Student: The target is a flavodoxin-like domain-containing protein from Oceanospirillum.

Target sequence: MAAIKILVGTVYGGARDVADHIQPMLEAKGYTVEVSEEPTIADLENKDLEAVLVSCSTTGAGDFPPNFDKFYHTLNEAGAALSHLKYGIISLGDSSYDETFCDAGKKIDAVFAEYGAQRIGRPLEIDAAEHFDATEPAADWIGRWADQLQQVEMV

Starting minibinder sequence: EKIEVYIWEENGTLNLFIKSDKSSKLALRIYFYLLARLHKLAKKLGLEFNAVLEYKDENGETREIGQDDGHQQ

Predicted complex (target, then binder):
């Protein structure tokens, strides 16, 4: 049974709302899905997961939400062997802060790739200036992402 | 829920102030959406920008979210 873990970084719940919204959509495609606001390196090293999907906002001057900050810095400083890992990125941001727009998601994407992980599809960048409800663009994107994940699994 | 939105310019600063009588996701969504759009407008007009959300928590105490917290979701 194929499992996906959604790792959430959020301050005011926006990235959690996205994760909660797309979870049943992935379950309808046959995945077992867990949502966590307590990401760990063990989550990334867990070879029983088909993929990891990150839902994370950007704070301050391009910083991580507090619940994601230690996770990122532990990974970035200590590293991990992630050549088995497939992942996706959903970033929440605000383009009025154009120099730091969706920086948390970009940093996560870069560090996963540095340690050998394979990104499925393009990162989704959800802009508060364009979307009152972040779950709408996430819902449009998640079906395509899941299809791309399944295509990678095919021989 | 009563959500009040105040927008004004004063001394070269465009100001957004939102006041809610409850702690709610709706007030947060309105705040972050208007913040993002008015911040862009302020840049186009060459204005400084300030934004505050004030709300009442479950104990009736006033809480605030400032602009430095404002692009956090």
């Amino acid at each position: 049974m194929a499992a996906i873990k959604i790792l959430v970084g959020t301050v005011y719940g926006g990235a959690r709302d996205v994760a909660d919204h797309i979870q049943p959509m992935l379950e309808a495609k046959g995945y077992t899905v867990e949502v966590s606001e307590e990401p760990t390196i063990a989550d990334l090293e867990n070879k029983d997961l088909e993929a990891v999907l990150v839902s994370c906002s950007t704070t301050g001057a391009g910083d991580f939400p507090p619940n994601f900050d230690k996770f990122y810095h532990t990974l970035n400083e200590a590293g991990a062997a992630l050549s088995h890992l497939k992942y996706g990125i959903i970033s929440l941001g605000d383009s009025s802060y154009d120099e730091t727009f969706c920086d948390a998601g970009k940093k996560i994407d870069a560090v996963f790739a540095e340690y050998g992980a394979q990104r499925i599809g393009r990162p989704l960048e959800i802009d508060a200036a364009e979307h009152f409800d972040a779950t709408e663009p996430a819902a449009d994107w998640i079906g395509r992402w899941a299809d791309q994940l399944q295509q990678v699994e095919m021989v | 829920e009563k959500i009040e939105v105040y927008i004004w310019e004063e001394n070269g600063t465009l100001n957004l102030f939102i006041k809610s009588d409850k702690s709610s996701k709706l007030a947060l969504r309105i705040y972050f959406y208007l913040l993002a759009r008015l911040h862009k407008l302020a840049k186009k007009l060459g204005l400084e920008f300030n934004a505050v959300l004030e709300y009442k928590d479950e104990n009736g105490e006033t809480r605030e979210i400032g602009q430095d917290d404002g692009h956090q979701q």

Tutor: Every structure and binding outcome we discuss comes from computation, not from measurement.

Student: The first design carries H71E. Binder H71, in a loop, rests against target T58, T59, G60 and Y97 and hydrogen-bonds to the G60 backbone. What happens?

Tutor: It scores far below the starting design, which remains the incumbent, our best so far. No reliable binding arrangement emerges. A negative charge may be unwelcome in this site, near the target's acidic D94.

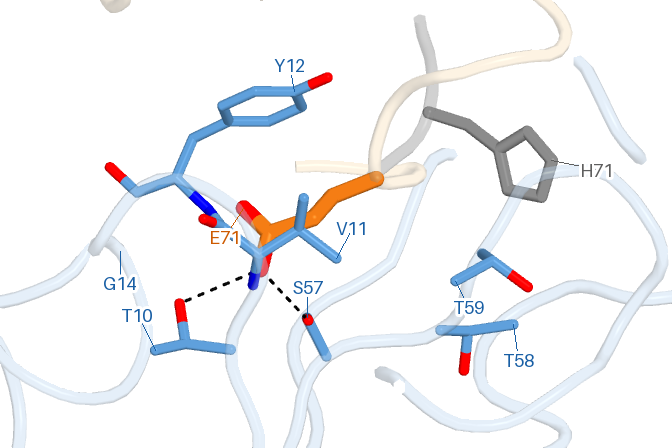
H71E near target Y12, T58 and T59, with the old side chain gray, the new one orange and target residues blue. Each close-up shows one of several predicted models, with close polar atoms joined by dashes; the description keeps to bonds found in a majority of the models.

Student: What about R37M, in the binder's helix? R37 touches target A129 and hydrogen-bonds to its backbone.

Tutor: Predicted affinity decreases. Methionine only grazes A129, and its side chain cannot donate that hydrogen bond. The loss probably outweighs the new contacts made by binder H71 and Q72.

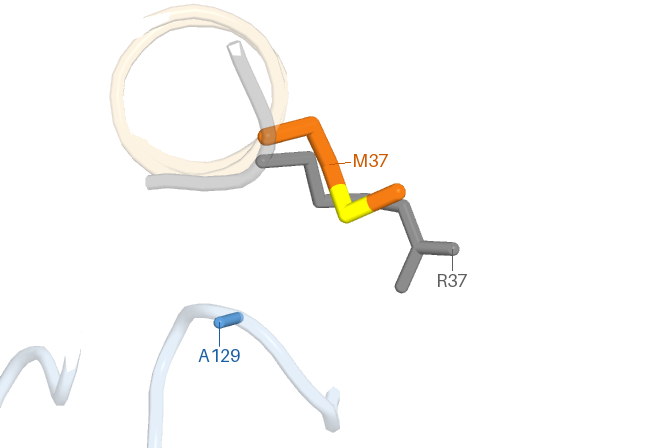
R37M beside target A129.

Student: Next door in the helix, A36 sits against target A128 and A129. How does A36V fare?

Tutor: It scores far below the incumbent, without a convincing complex. The helix likely lies so close to the target here that valine's branched side chain has no room.

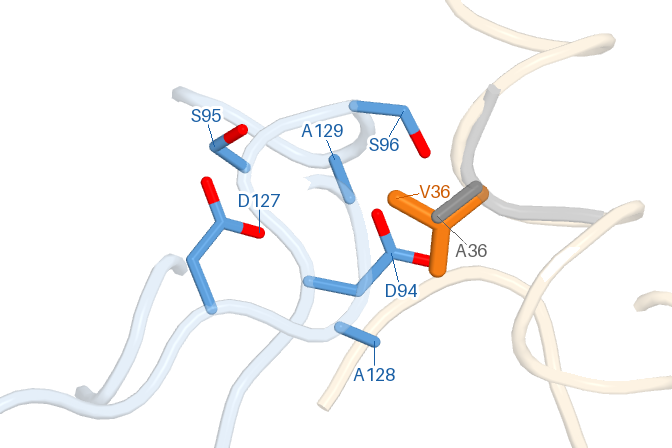
A36V overlaid on the incumbent's pose, near target D94, A128 and A129.

Student: Helix residue I30 leans on target F132. What does I30L do?

Tutor: Predicted affinity decreases sharply, and the binder's placement becomes uncertain. Leucine is just as large and also hydrophobic, so its different branching may matter, though the contacts don't explain so large an effect.

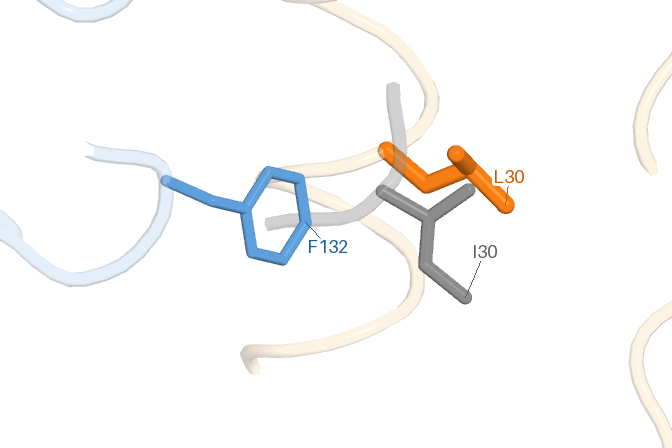
I30L beside target F132.

Student: Take two loop mutations together, D69M and H71L. D69 touches target Y12, while H71 meets target T58 through G60 and Y97.

Tutor: The pair scores below the incumbent. The binder shifts: L71 lies against target V11 and Y12, M69 hardly reaches Y12, and the helix exchanges several contacts. Losing histidine's hydrogen bond may loosen the loop, but neither mutation can be blamed alone.

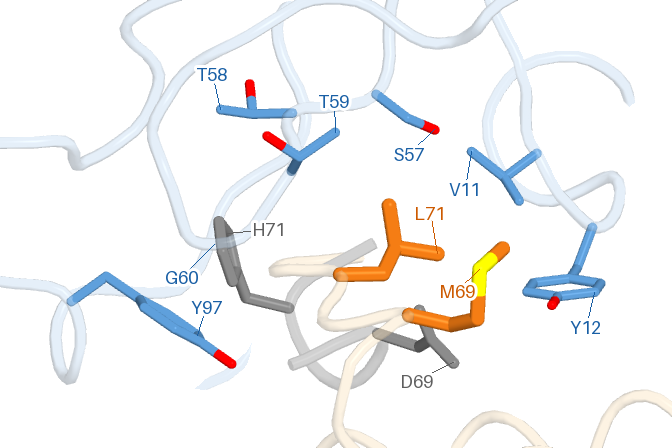
H71L and D69M near target V11, Y12, G60 and Y97.

Student: And R29K with Q72F? Helix residue R29 forms a salt bridge with target D17 and touches F132; loop residue Q72 just brushes target T58 and T59.

Tutor: Predicted affinity is about unchanged, so the incumbent stays. K29 keeps the F132 contact but loses the bridge, while F72 settles against target T58, G93, D94 and Y97. A loss and a gain may cancel.

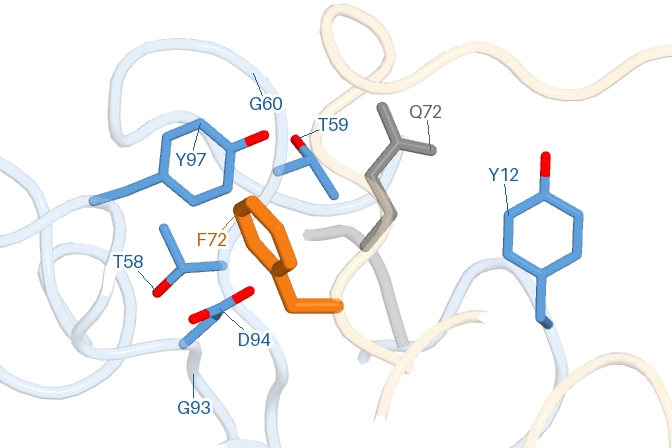
Q72F among target T58, G93, D94 and Y97.

Student: Another design combines L28D and Q73K. Helix residue L28 contacts target Y12, and terminal Q73 shares a backbone hydrogen bond with target G14.

Tutor: That scores far below the incumbent, with no dependable placement. Putting a charge where leucine met an aromatic ring is plausibly costly, although Q73K could also contribute.

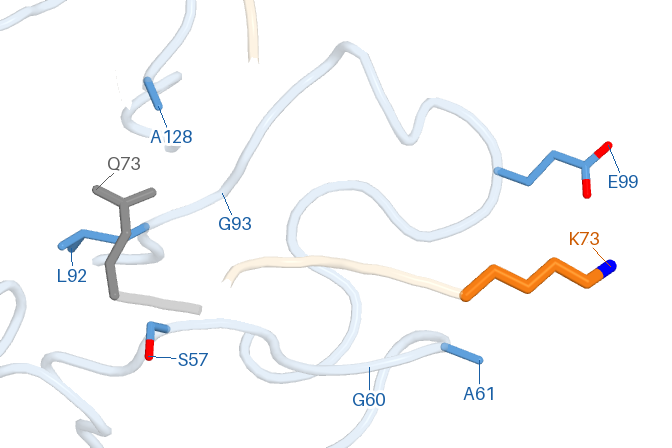
Q73K overlaid on the incumbent's pose, near target S57, L92 and G93.

Student: How about Y33W with H71Q? Helix residue Y33 lies against target H131 and F132, and H71 has its contacts around target G60 and Y97.

Tutor: It scores about level with the incumbent and is not kept. W33 retains only F132. Q71 nestles against target T58, G93, D94 and Y97, hydrogen-bonding to the T100 side chain and the backbones of D94, T100 and C102. A neutral polar residue seems acceptable there, at least alongside W33.

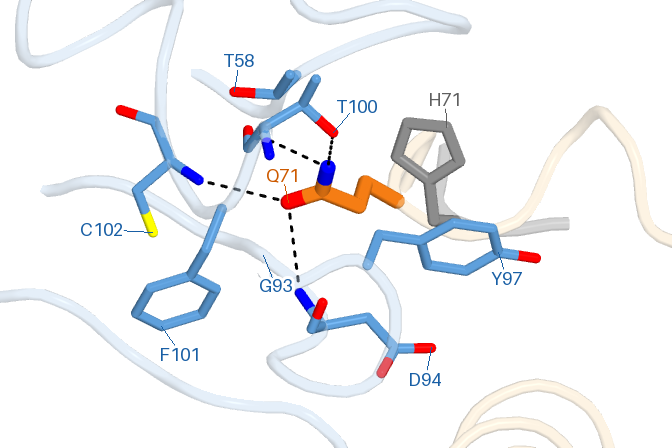
H71Q among target D94, Y97, T100 and C102.

Student: Back at binder I30, which touches target F132, what does I30M do?

Tutor: Predicted affinity increases, and this design becomes the incumbent. M30 touches the same F132. Its flexible, unbranched chain may fit the ring better than either isoleucine or leucine can.

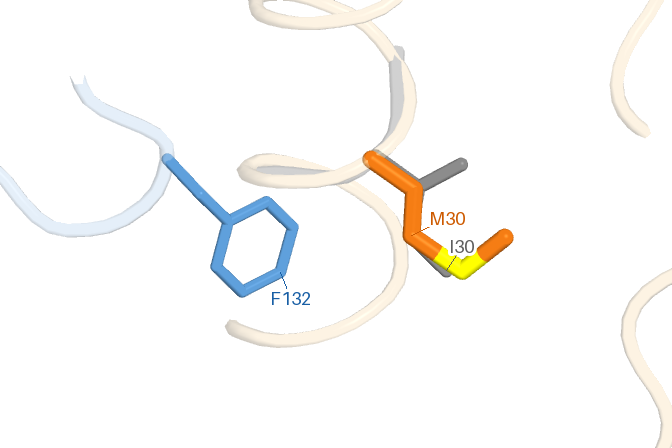
I30M beside target F132.

Student: With M30 carried forward, consider K43G. This helix lysine hydrogen-bonds to the backbone of target S96.

Tutor: The design scores far below the incumbent and yields no trustworthy complex. Glycine removes the bonding side chain and tends to destabilize helices; either could be responsible.

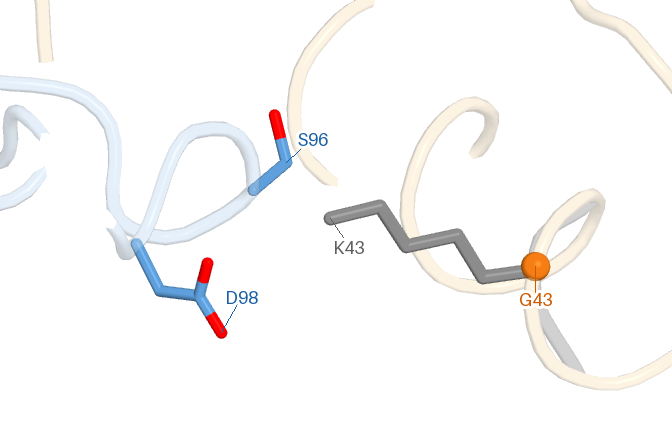
K43G overlaid on the incumbent's pose, near target S96 and D98.

Student: Binder loop residue D68 makes only glancing contact with target G60. What follows from D68N?

Tutor: A large decrease in predicted affinity, with no settled binding position. The mutation removes a negative charge while roughly preserving shape, but that faint contact doesn't account for the result.

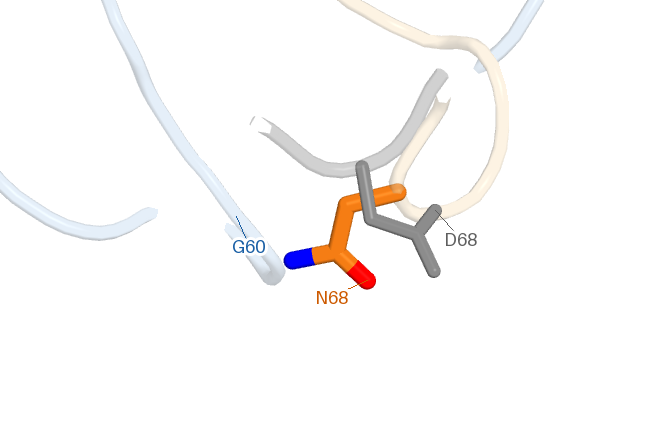
D68N overlaid on the incumbent's pose, near target G60.

Student: Suppose the helix takes L28R and Y33Q. In the starting design, L28 meets target Y12, and Y33 meets target H131 and F132.

Tutor: This scores far below the incumbent, and the binder cannot be placed reliably. Both mutations put strongly polar groups against aromatic surfaces, which probably weakens packing, though their effects can't be separated.

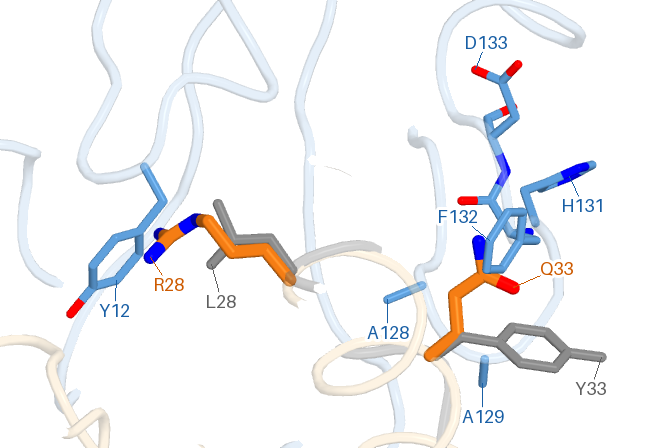
Y33Q and L28R overlaid on the incumbent's pose, near target Y12, H131 and F132.

Student: What of Y33V with Q72S? Y33 has those same partners, while Q72 now skims target S57 through T59, G93, D94 and Y97.

Tutor: Predicted affinity decreases steeply, leaving no clear interface to inspect. Valine may be too short to replace an aromatic ring at position 33, but serine's share is unknown.

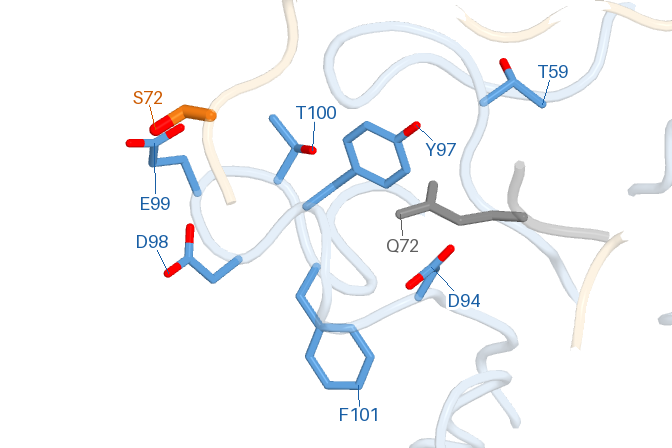
Q72S overlaid on the incumbent's pose, near target T59, D94 and Y97.

Student: Now H39S with D69F. Helix residue H39 hydrogen-bonds to target S96 and lies against S96 and Y97. Loop residue D69 has a backbone hydrogen bond with target Y12.

Tutor: The combination scores far below the incumbent, with no credible bound arrangement. Serine may leave a gap, or phenylalanine may disturb the binder's loop.

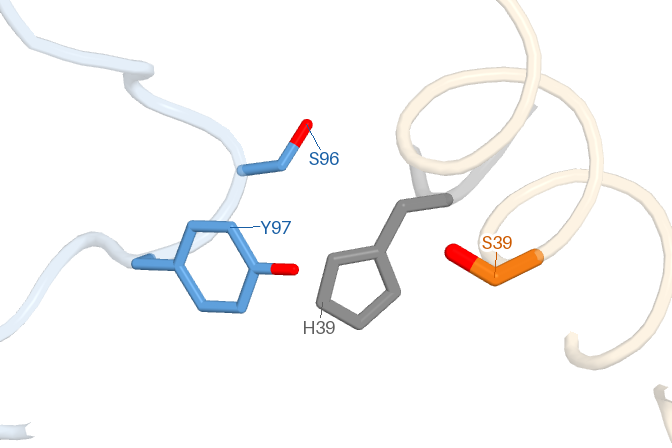
H39S beside target S96 and Y97.

Student: Returning to binder D68 and its light touch on target G60, how does D68E do?

Tutor: Predicted affinity holds roughly steady, and the incumbent stays. E68 has no persistent target contact. Since glutamate is tolerated and asparagine is not, the negative charge may matter, perhaps for the loop's own shape.

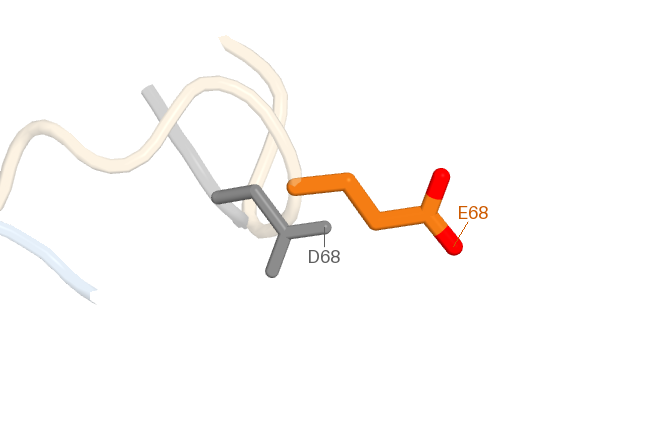
D68E, with no target residue close enough to be drawn.

Student: What about S20A with L35K? S20, in the binder's second strand, has no lasting target contact, and helix residue L35 rests on target Y97.

Tutor: This design scores far above the incumbent and replaces it. K35 forms a salt bridge with target D94, and binder Q72 gains a backbone hydrogen bond with target T58. A20 still has no regular partner on the target. The charge pairing is a likely contributor, though this design alone cannot divide the credit.

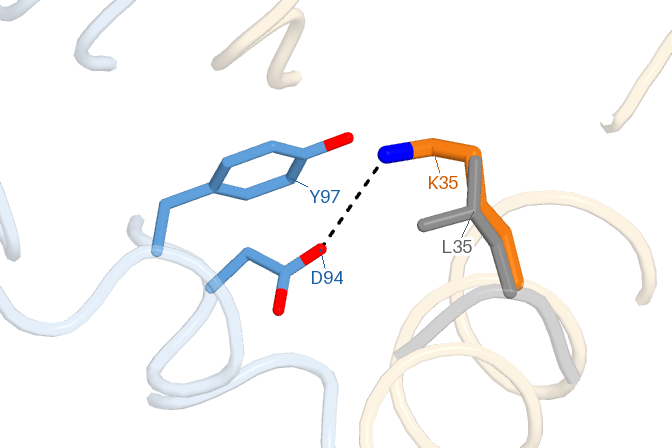
L35K beside target D94 and Y97.

Student: Keeping A20, M30 and K35, what does H39Y do? H39 still hydrogen-bonds to target S96 and touches Y97.

Tutor: Predicted affinity decreases. Tyrosine contacts both residues but loses the hydrogen bond. Binder Q72 and Q73 also lose backbone bonds to target T58 and T10, although binder H71 gains one to Y97. Histidine seems to offer a combination of size and bonding geometry that suits this spot.

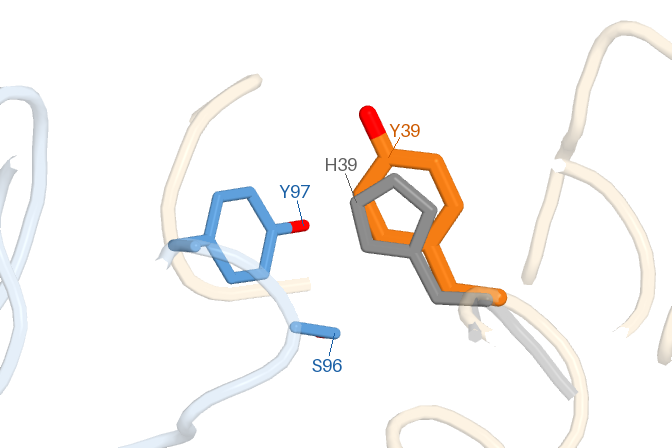
H39Y beside target S96 and Y97.

Student: And K35M, at the helix lysine that pairs with target D94?

Tutor: It scores below the incumbent. M35 scarcely reaches D94, and the same backbone bonds to target T58 and T10 disappear. Because A20 remains, this comparison shows that lysine itself helps the prediction, probably through its charge. It doesn't rule out a contribution from A20.

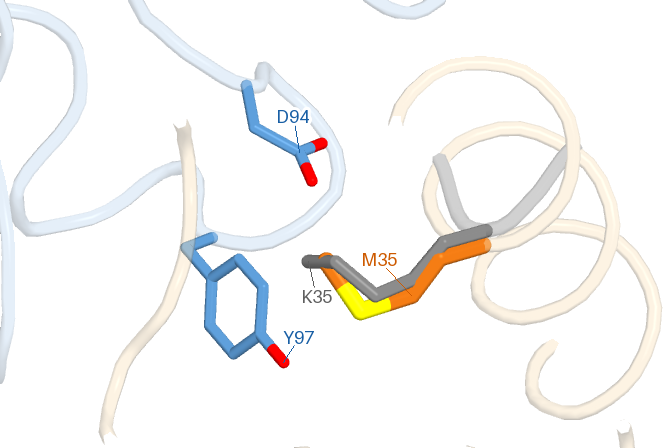
K35M beside target D94 and Y97.

Student: Which design is best overall?

Tutor: The one carrying S20A, I30M and L35K, which scores far above the start and has a confidently predicted interface.

Final sequence: EKIEVYIWEENGTLNLFIKADKSSKLALRMYFYLKARLHKLAKKLGLEFNAVLEYKDENGETREIGQDDGHQQ

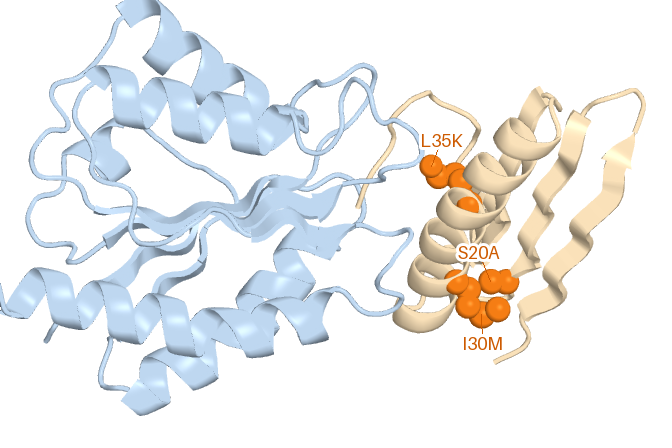
The final complex, with the target pale blue, the binder pale orange and side chains that differ from the start as orange spheres.

Student: So what does this target want from a binder?

Tutor: The predictions favor a helix that serves two kinds of surface. For the aromatic surfaces, they favor flexible, hydrophobic M30 and an aromatic residue at 33 against target F132, with binder F32 and I65 covering target Y12.

Along the target's loops, they favor positive K35 opposite target D94, small A36 against target A128 and A129, and hydrogen bonds from binder R37, H39 and K43 to target A129 and S96. Binder K40 adds one to target S95, though it is never varied. The binder's tail attaches mainly through backbone hydrogen bonds at 69, 72 and 73, and an acidic residue is preferred at 68.

The predictions disfavor leucine at 30, added bulk at 36, glutamate at 71, and removing the helix's hydrogen-bonding groups. Charged residues at 28 and nonaromatic ones at 33 also look unfavorable, though that evidence comes only from paired mutations.